# Fitting a nanobody to a DUF1330 protein

How can one binder cover a helix of small side chains while also satisfying the charged groups around it? That is the problem posed by this DUF1330 domain-containing protein from Chloroflexota. Every structure and binding effect here is computed, and none has been measured.

Target sequence: MEPHAQGSDTGKTAYLVGDIEVTDPEKYGEYASGVPETVAAYGGKYLVRGVSGEVLEGLWQPNRLVVLEFESMERAKAWYDSPEYADLKKIRQNASIGNLIFADGA

Starting nanobody, numbered sequentially like the target: QVQLVESGGGLVQPGGSLRLSCAASGFTLNGNDANWYRQVPGQGLEWVTSILSEDLALYADSVKGRFTVSRDNPKSTVSLQMNSLKPEDTGVYYCMAIEFEGIPTSHWGQGTQVTVSS

Folding the sequences together gives this model.
């Protein structure tokens, strides 16, 4: 019986962390109603959704925070680049100013 | 069992008003989003309005200023007040709620018919 290799990234969860400033609320509403099904199709979960964070220190003043959890970075990237998300991604980009990153979990 | 049931549709003259209601059972609207879509004859589903978990209401351009969405979390209902109705508002109106616990799940009602004609 062999254990998995140390340092492997297989099995690490992945996260999308986003801070979204809505600039066109009408278009953003269409995005918000449609995007959760695309996240679900790739097994994603919302851990933080659509609320402002309480600032503890520093200059960052977040708007709408989002944290998604995916079972792997491969699944997270597959969602972001998916045909299911593609049109909604364009709507979000035209209706908001977003700062989004992917990060590996611990 | 999760269920959404719309009501309040009917026939109304142009310029008139209707109030739609959507009752949720088997899950809570508190902490979740609710949406109204409509199916106009010969067209696909059209997003009409959303009310997000923090009560932010968002509207399609075609209905802004005429429609108002609201919700009553203790009663598990979402309402859509439709004023100044036009013939192009005719369609089947669907309530949809997104449950965010775990993998997001969309729940759809059966729809209620709105007909605007003289």
């Amino acid at each position: 019986m062999e254990p998995h290799a140390q340092g492997s990234d297989t099995g690490k969860t992945a996260y999308l962390v986003g801070d979204i400033e809505v600039t066109d609320p009408e278009k953003y509403g269409e995005y918000a109603s449609g995007v959760p099904e695309t996240v679900a199709a790739y097994g994603g979960k919302y851990l933080v959704r659509g609320v402002s964070g309480e600032v503890l220190e520093g200059l960052w003043q977040p708007n709408r925070l989002v944290v998604l959890e995916f079972e792997s970075m491969e699944r997270a990237k597959a969602w972001y680049d998916s045909p299911e998300y593609a049109d909604l991604k364009k709507i979000r980009q035209n209706a908001s100013i977003g700062n989004l990153i992917f990060a590996d979990g611990a | 069992q999760v269920q959404l049931v719309e009501s309040g549709g009917g026939l109304v003259q142009p310029g008139g008003s209707l109030r739609l209601s959507c009752a949720a059972s088997g899950f809570t609207l508190n902490g979740n989003d609710a949406n109204w879509y409509r199916q106009v004859p010969g067209q696909g589903l059209e997003w009409v309005t959303s009310i997000l978990s923090e009560d932010l209401a968002l509207y399609a351009d075609s209905v802004k200023g005429r429609f108002t969405v609201s919700r009553d979390n203790p009663k598990s209902t979402v309402s859509l007040q439709m004023n100044s109705l036009k013939p192009e508002d005719t369609g089947v109106y669907y309530c949809m709620a997104i449950e965010f616990e775990g993998i997001p799940t969309s729940h759809w009602g059966q729809g209620t018919q709105v007909t605007v004609s003289s």

Initially, binder framework residues Y37 and W47 meet the target helix around G29 and S33, while CDR3 covers target P36, A40 and Y46. Binder D33 and E54 form salt bridges with target R49 and R64, respectively. Each candidate is built from, and compared with, the best design so far, called the template.

## CDR3 and the helical face

Q: Is the N35G + F100W candidate a poorer binder than the template?

A: Yes, it is predicted to be far poorer. In the template, binder N35 in CDR1 rests against target S33, and binder F100 in CDR3 against target P36, Y46 and R49. Glycine removes a side chain and tryptophan may crowd its site, but the candidate has no reliable placement to confirm either effect.

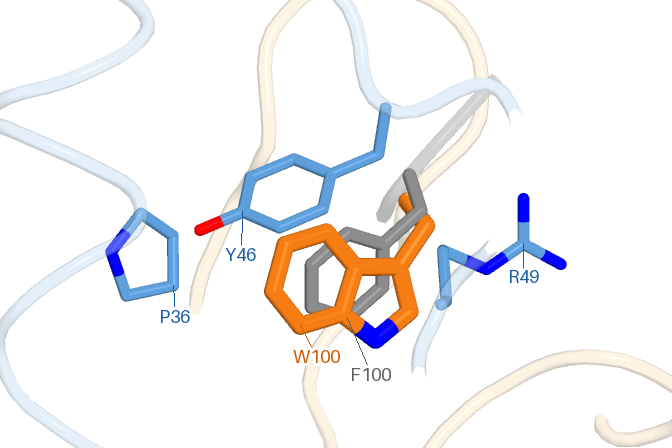
F100W beside target P36, Y46 and R49, with the old side chain gray, the new one orange and target residues blue. Throughout, dashed lines are the polar contacts of just the one model drawn; the discussion ignores those that don't recur across predictions.

Q: In terms of binding, is I98H + P104V an improvement or a regression?

A: A predicted regression. Histidine keeps the isoleucine's contacts with target S33 and P36 and adds a hydrogen bond to the S33 backbone. Valine retains target P36 and Y46 but loses A40. Giving up proline's rigidity may outweigh the new bond.

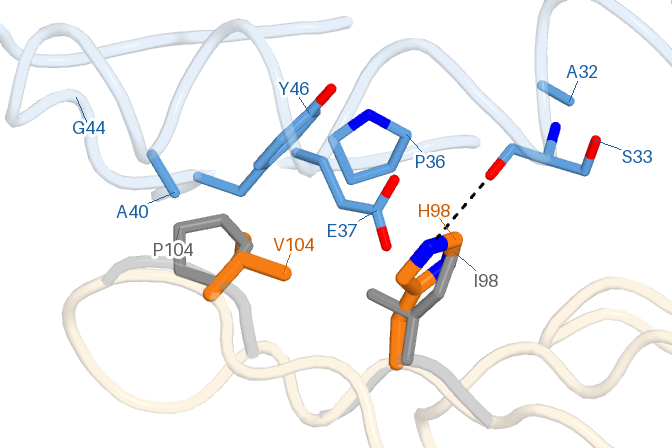
I98H and P104V with target S33, P36, A40 and Y46.

## CDR2 and its neighbouring loops

Q: Should I worry that E54D + L58Y might wreck binding?

A: No, the pair is predicted to enhance it and becomes the template. In CDR2, the shorter aspartate preserves the salt bridge to target R64, and tyrosine meets target P25, Y28 and G29 as leucine does. A broad ring may cover this patch better, though the contact partners are unchanged and neither replacement is tested alone.

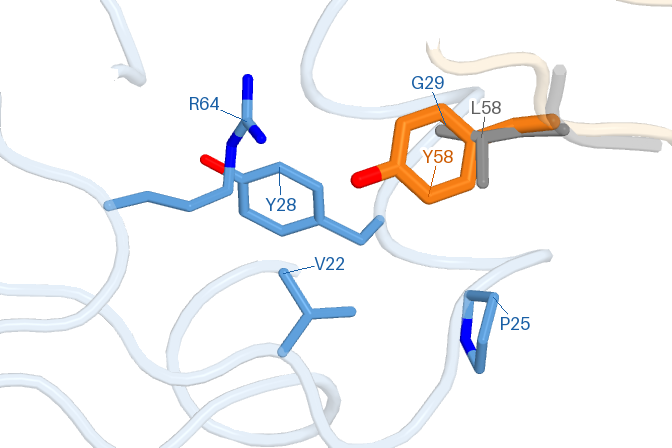
L58Y with target P25, Y28 and G29.

Q: L56A + E101L would impair recognition of the target. True?

A: Not true; modelled recognition stays about level, and the template stands. Binder position 56 only grazes target R64 with either side chain, and CDR3 position 101 has no lasting contact before or after.

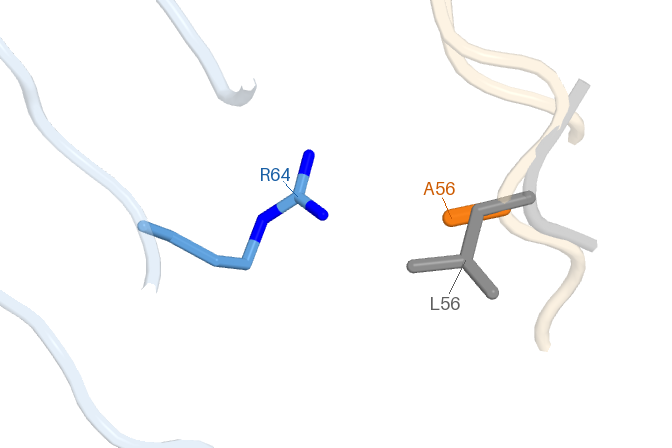
L56A beside target R64.

Q: Would G31N + S50N + A57T + F100L tighten or loosen the grip?

A: Tighten it, by prediction, so all four carry forward. Binder position 31 loses its backbone hydrogen bond to target R49, position 50 keeps its bond to the target G29 backbone, and position 57 stays out of steady contact. Leucine at 100 holds target Y46 and R49 but releases P36.

Elsewhere, binder L52 gains target A32, while binder S53 loses its bond to target R49 and binder I98 leaves target S33. These mostly lost contacts do not explain the gain.

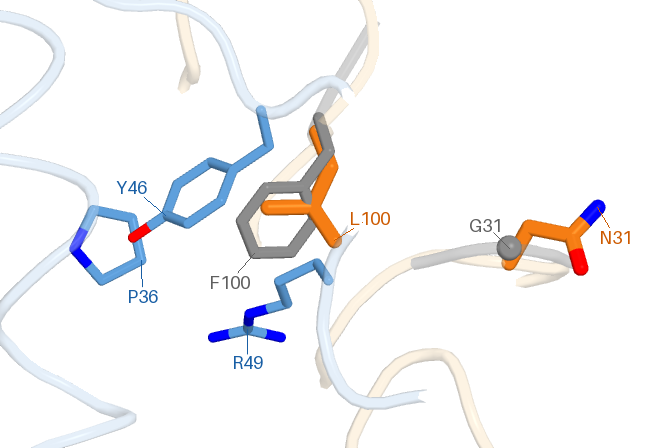
F100L and G31N with target P36, Y46 and R49.

Q: Could D54Y + P104L give a tighter hold?

A: No, the computed hold is far looser. Tyrosine trades the salt bridge with target R64 for contact with V51. Leucine keeps proline's partners and adds target V39, yet binder L100 loses target Y46 and binder L52 loses target A32. Hydrogen bonds to target S33 shift from binder Y37 to binder N35, W47 and N50. The additions apparently cannot repay the losses.

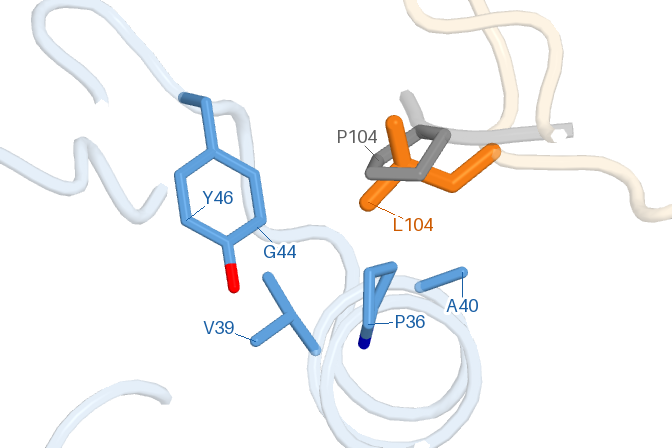
P104L with target P36, V39, A40 and Y46.

## Around target G29, S33, E37 and R49

Q: Is N50Y + L100D a poorer binder than the template?

A: Yes, far poorer in the prediction, with no dependable bound arrangement. Tyrosine may be too large where binder N50 bonds to the target G29 backbone. Aspartate could in principle pair with target R49, but it removes the leucine's nonpolar surface from target Y46.

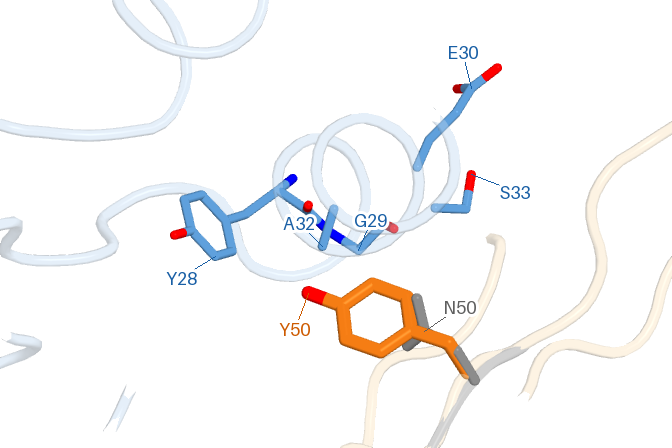
N50Y, laid onto the earlier design's pose, with target G29, A32 and S33.

Q: Does D33S + N35L + M96L + G102W improve binding or set it back?

A: A large setback is predicted, and the docking is uncertain. Serine cannot reproduce binder D33's salt bridge to target R49, and leucine removes a polar group beside target S33. Binder M96 only brushes that serine, while binder G102 skirts target G44, K45 and Y46, where tryptophan may not fit. Any of the four could contribute.

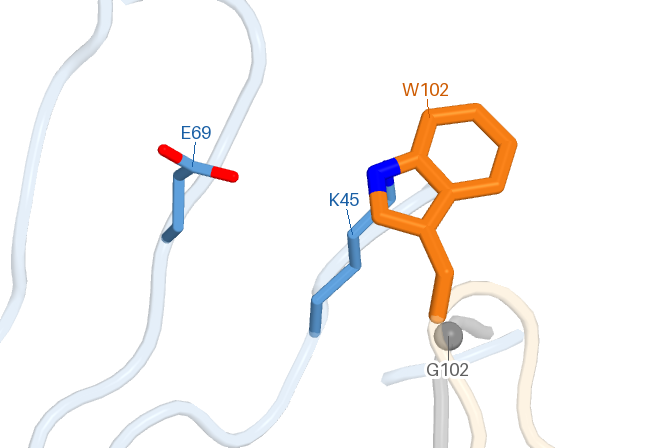
G102W, laid onto the earlier design's pose, with target K45 and E69.

Q: Is there reason to fear for binding with P104V + S106K?

A: Yes, binding is predicted to worsen sharply. Lysine turns binder S106's hydrogen bond with target E37 into a salt bridge, and binder L100 gains target P36. However, valine loses target Y46, and binder I103 lets go of target A40, G43 and K45. Proline may be what holds this stretch of CDR3 in shape.

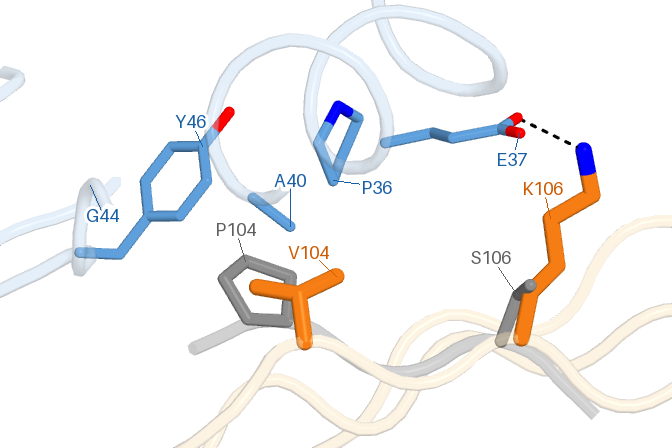
P104V and S106K with target P36, E37, A40 and Y46.

Q: N35L + L56Q would impair recognition. True?

A: True, and the predicted damage is large. The binder shifts, taking position 35 from target S33 to G29, while the glutamine at 56 skims target N63 and R64. Binder D33 switches from target R49 to R64, binder W47 slides from target G29 to P25, and binder Y37 loses its bond to target S33. Binder N32 picks up target R49, evidently without compensating.

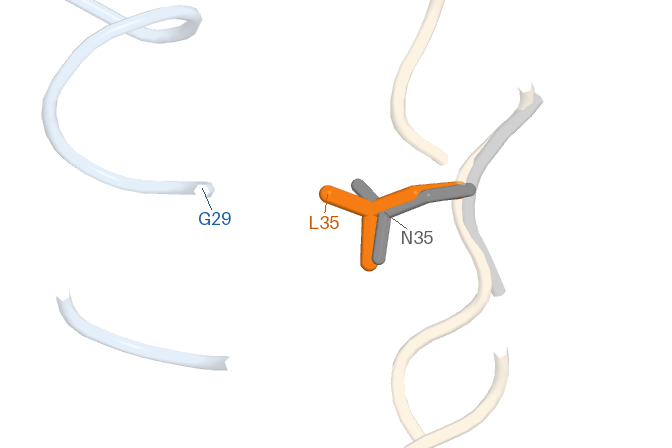
N35L with target G29, the old binder laid onto the new pose.

Q: Would N50P + I98P tighten or loosen the grip?

A: Loosen it greatly, according to the model, which finds no convincing complex. Proline cannot donate binder N50's hydrogen bond to target G29, and it replaces the isoleucine lying against target P36. Either proline could also distort the binder's backbone.

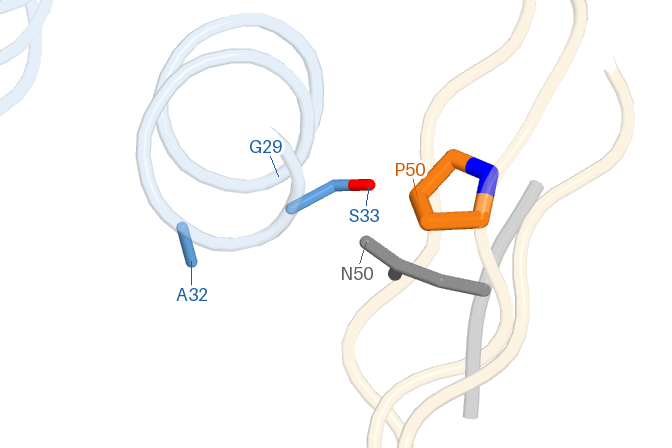
N50P with target G29, A32 and S33.

Q: Could D33W + D54S strengthen the hold?

A: No, a much weaker hold is expected, and the binder's position is unresolved. Both carboxylates that pair with target R49 and R64 disappear. Neutral side chains presumably serve these arginines poorly.

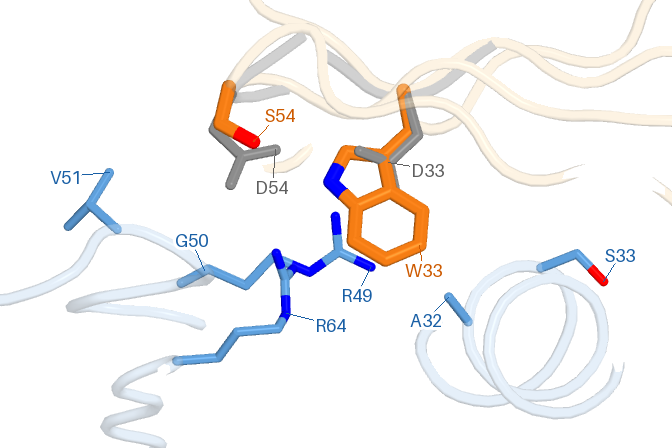
D33W and D54S, laid onto the earlier design's pose, with target R49 and R64.

## The CDR2 face

Q: Is N35R + N50I + L52W + L56F a poorer binder than the template?

A: Yes, much poorer by prediction, with no trustworthy placement. In the template, binder N35, N50 and L52 meet target S33, G29 and A32, respectively, and binder L56 lies at the fringe of target R64. Such small helix residues bring the backbone close, so added bulk may crowd it. Isoleucine also lacks asparagine's hydrogen-bonding amide.

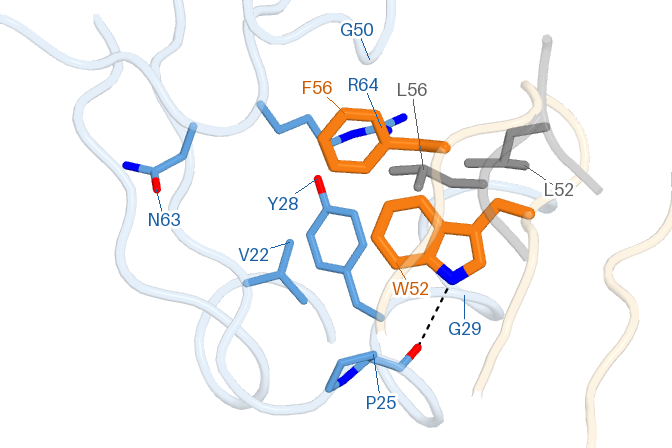
L52W and L56F with target Y28, G29, N63 and R64.

Q: For binding, is T57I + Y58L + L100F + S106K an improvement or a regression?

A: A regression is predicted. Binder position 57 still has no steady partner, and leucine at 58 retains target P25, Y28 and G29. Phenylalanine regains target P36, and lysine forms a salt bridge with target E37. Binder L56 and I98 gain contacts while binder N35 loses target S33. The contacts offer no clear explanation, though two replacements undo parts of earlier gains.

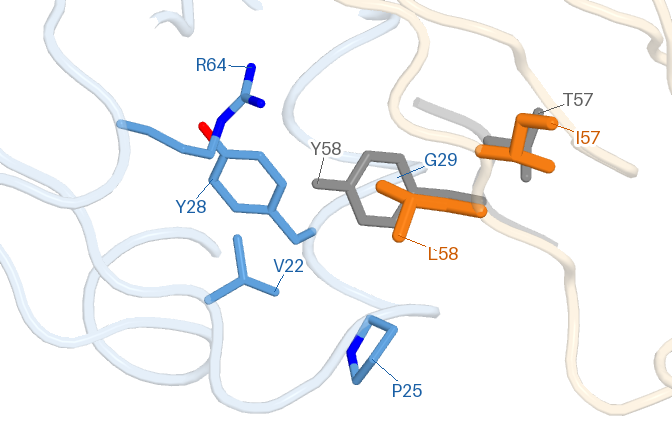
Y58L and T57I with target P25, Y28 and G29.

Q: Should I worry about what Y58R + Y59F does to binding?

A: Yes, computed binding falls steeply, and no clear binding mode emerges. Arginine brings a flexible, charged chain to the largely nonpolar patch of target P25, Y28 and G29. That seems a likelier cause than removing the hydroxyl of binder Y59, which has only marginal contact with target E26.

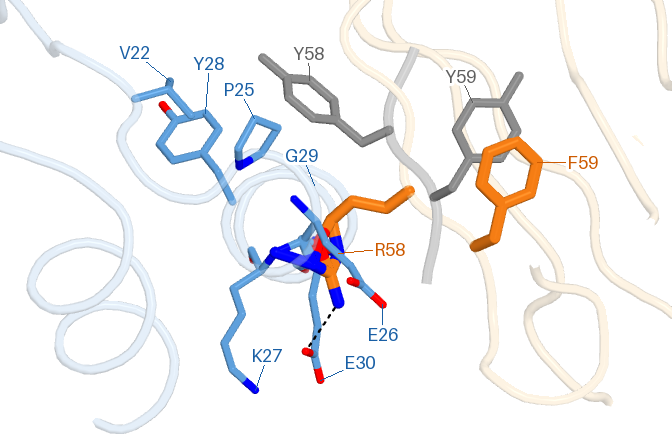
Y58R and Y59F with target P25, E26, Y28 and G29.

Q: S53N + L56A would impair recognition. True?

A: Not true; predicted recognition improves, and this candidate becomes the template. Binder S53 hardly reaches target R49, whereas the longer asparagine hydrogen-bonds to both its backbone and its side chain. Position 56 still only grazes target R64. Since L56A appeared in an earlier neutral pair, asparagine is the likelier contributor, although it is not isolated.

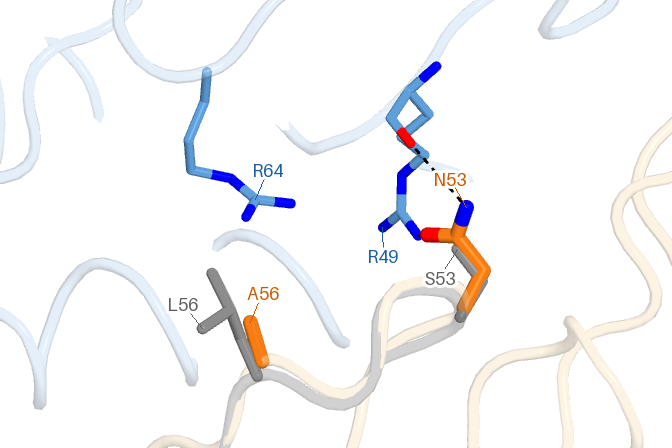
S53N and L56A with target R49 and R64.

Q: Would D54P + Y58W + Y59E + L100E tighten or loosen the grip?

A: The predicted grip is far looser, with no credible placement. Proline removes an aspartate that lies against target G50 and V51, bonds to the V51 backbone and pairs with target R64. Tryptophan enlarges the ring over target P25, Y28 and G29. The glutamates bring negative charge near target E26 and replace the leucine against target Y46. Each is a plausible cost.

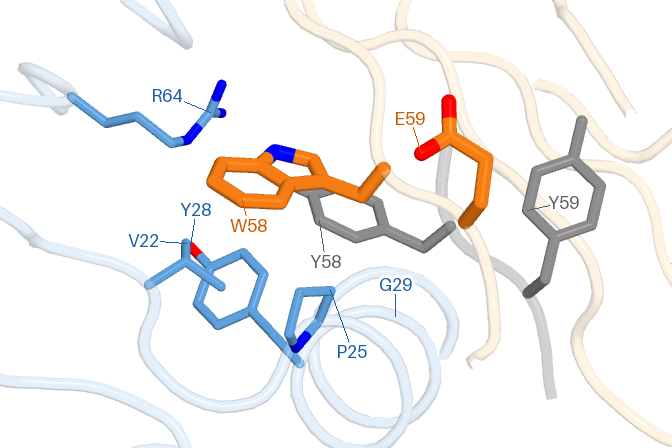
Y58W and Y59E with target P25, Y28 and G29.

## What the target asks of a binder

The best design is the S53N + L56A candidate, carrying G31N + S50N + S53N + E54D + L56A + A57T + Y58L's reverse, L58Y, + F100L relative to the start. It is predicted to bind far better than the starting nanobody, with a confidently modelled interface.

Final sequence: QVQLVESGGGLVQPGGSLRLSCAASGFTLNNNDANWYRQVPGQGLEWVTNILNDDATYYADSVKGRFTVSRDNPKSTVSLQMNSLKPEDTGVYYCMAIELEGIPTSHWGQGTQVTVSS

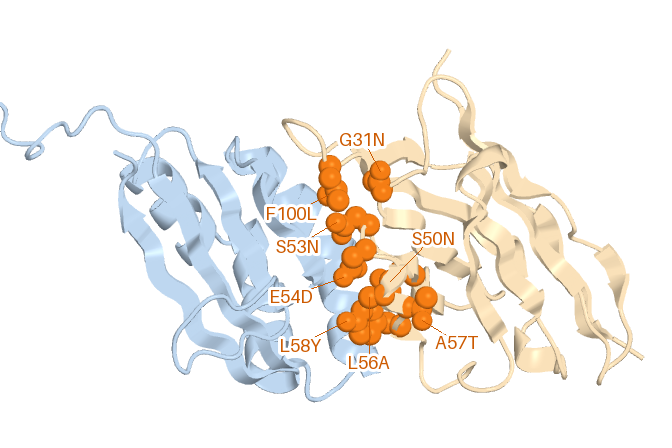
The final complex, with the target pale blue, the binder pale orange and side chains that differ from the start as orange spheres.

The predictions favor acidic binder residues at 33 and 54 for target R49 and R64, with asparagine at 53 also bonding to that first arginine. Along the target helix, they favor compact polar side chains at binder 35 and 50, alongside binder Y37, W47 and L52, and tyrosine at 58 over target P25, Y28 and G29. In CDR3, nonpolar I98, L100, I103 and P104 cover the target surface around P36, A40 and Y46.

They disfavor removing either salt bridge, crowding the helix, charging binder position 58 or 100, and replacing binder P104. Because every candidate combines replacements, these preferences remain inferences, and an extra contact does not by itself promise better predicted binding.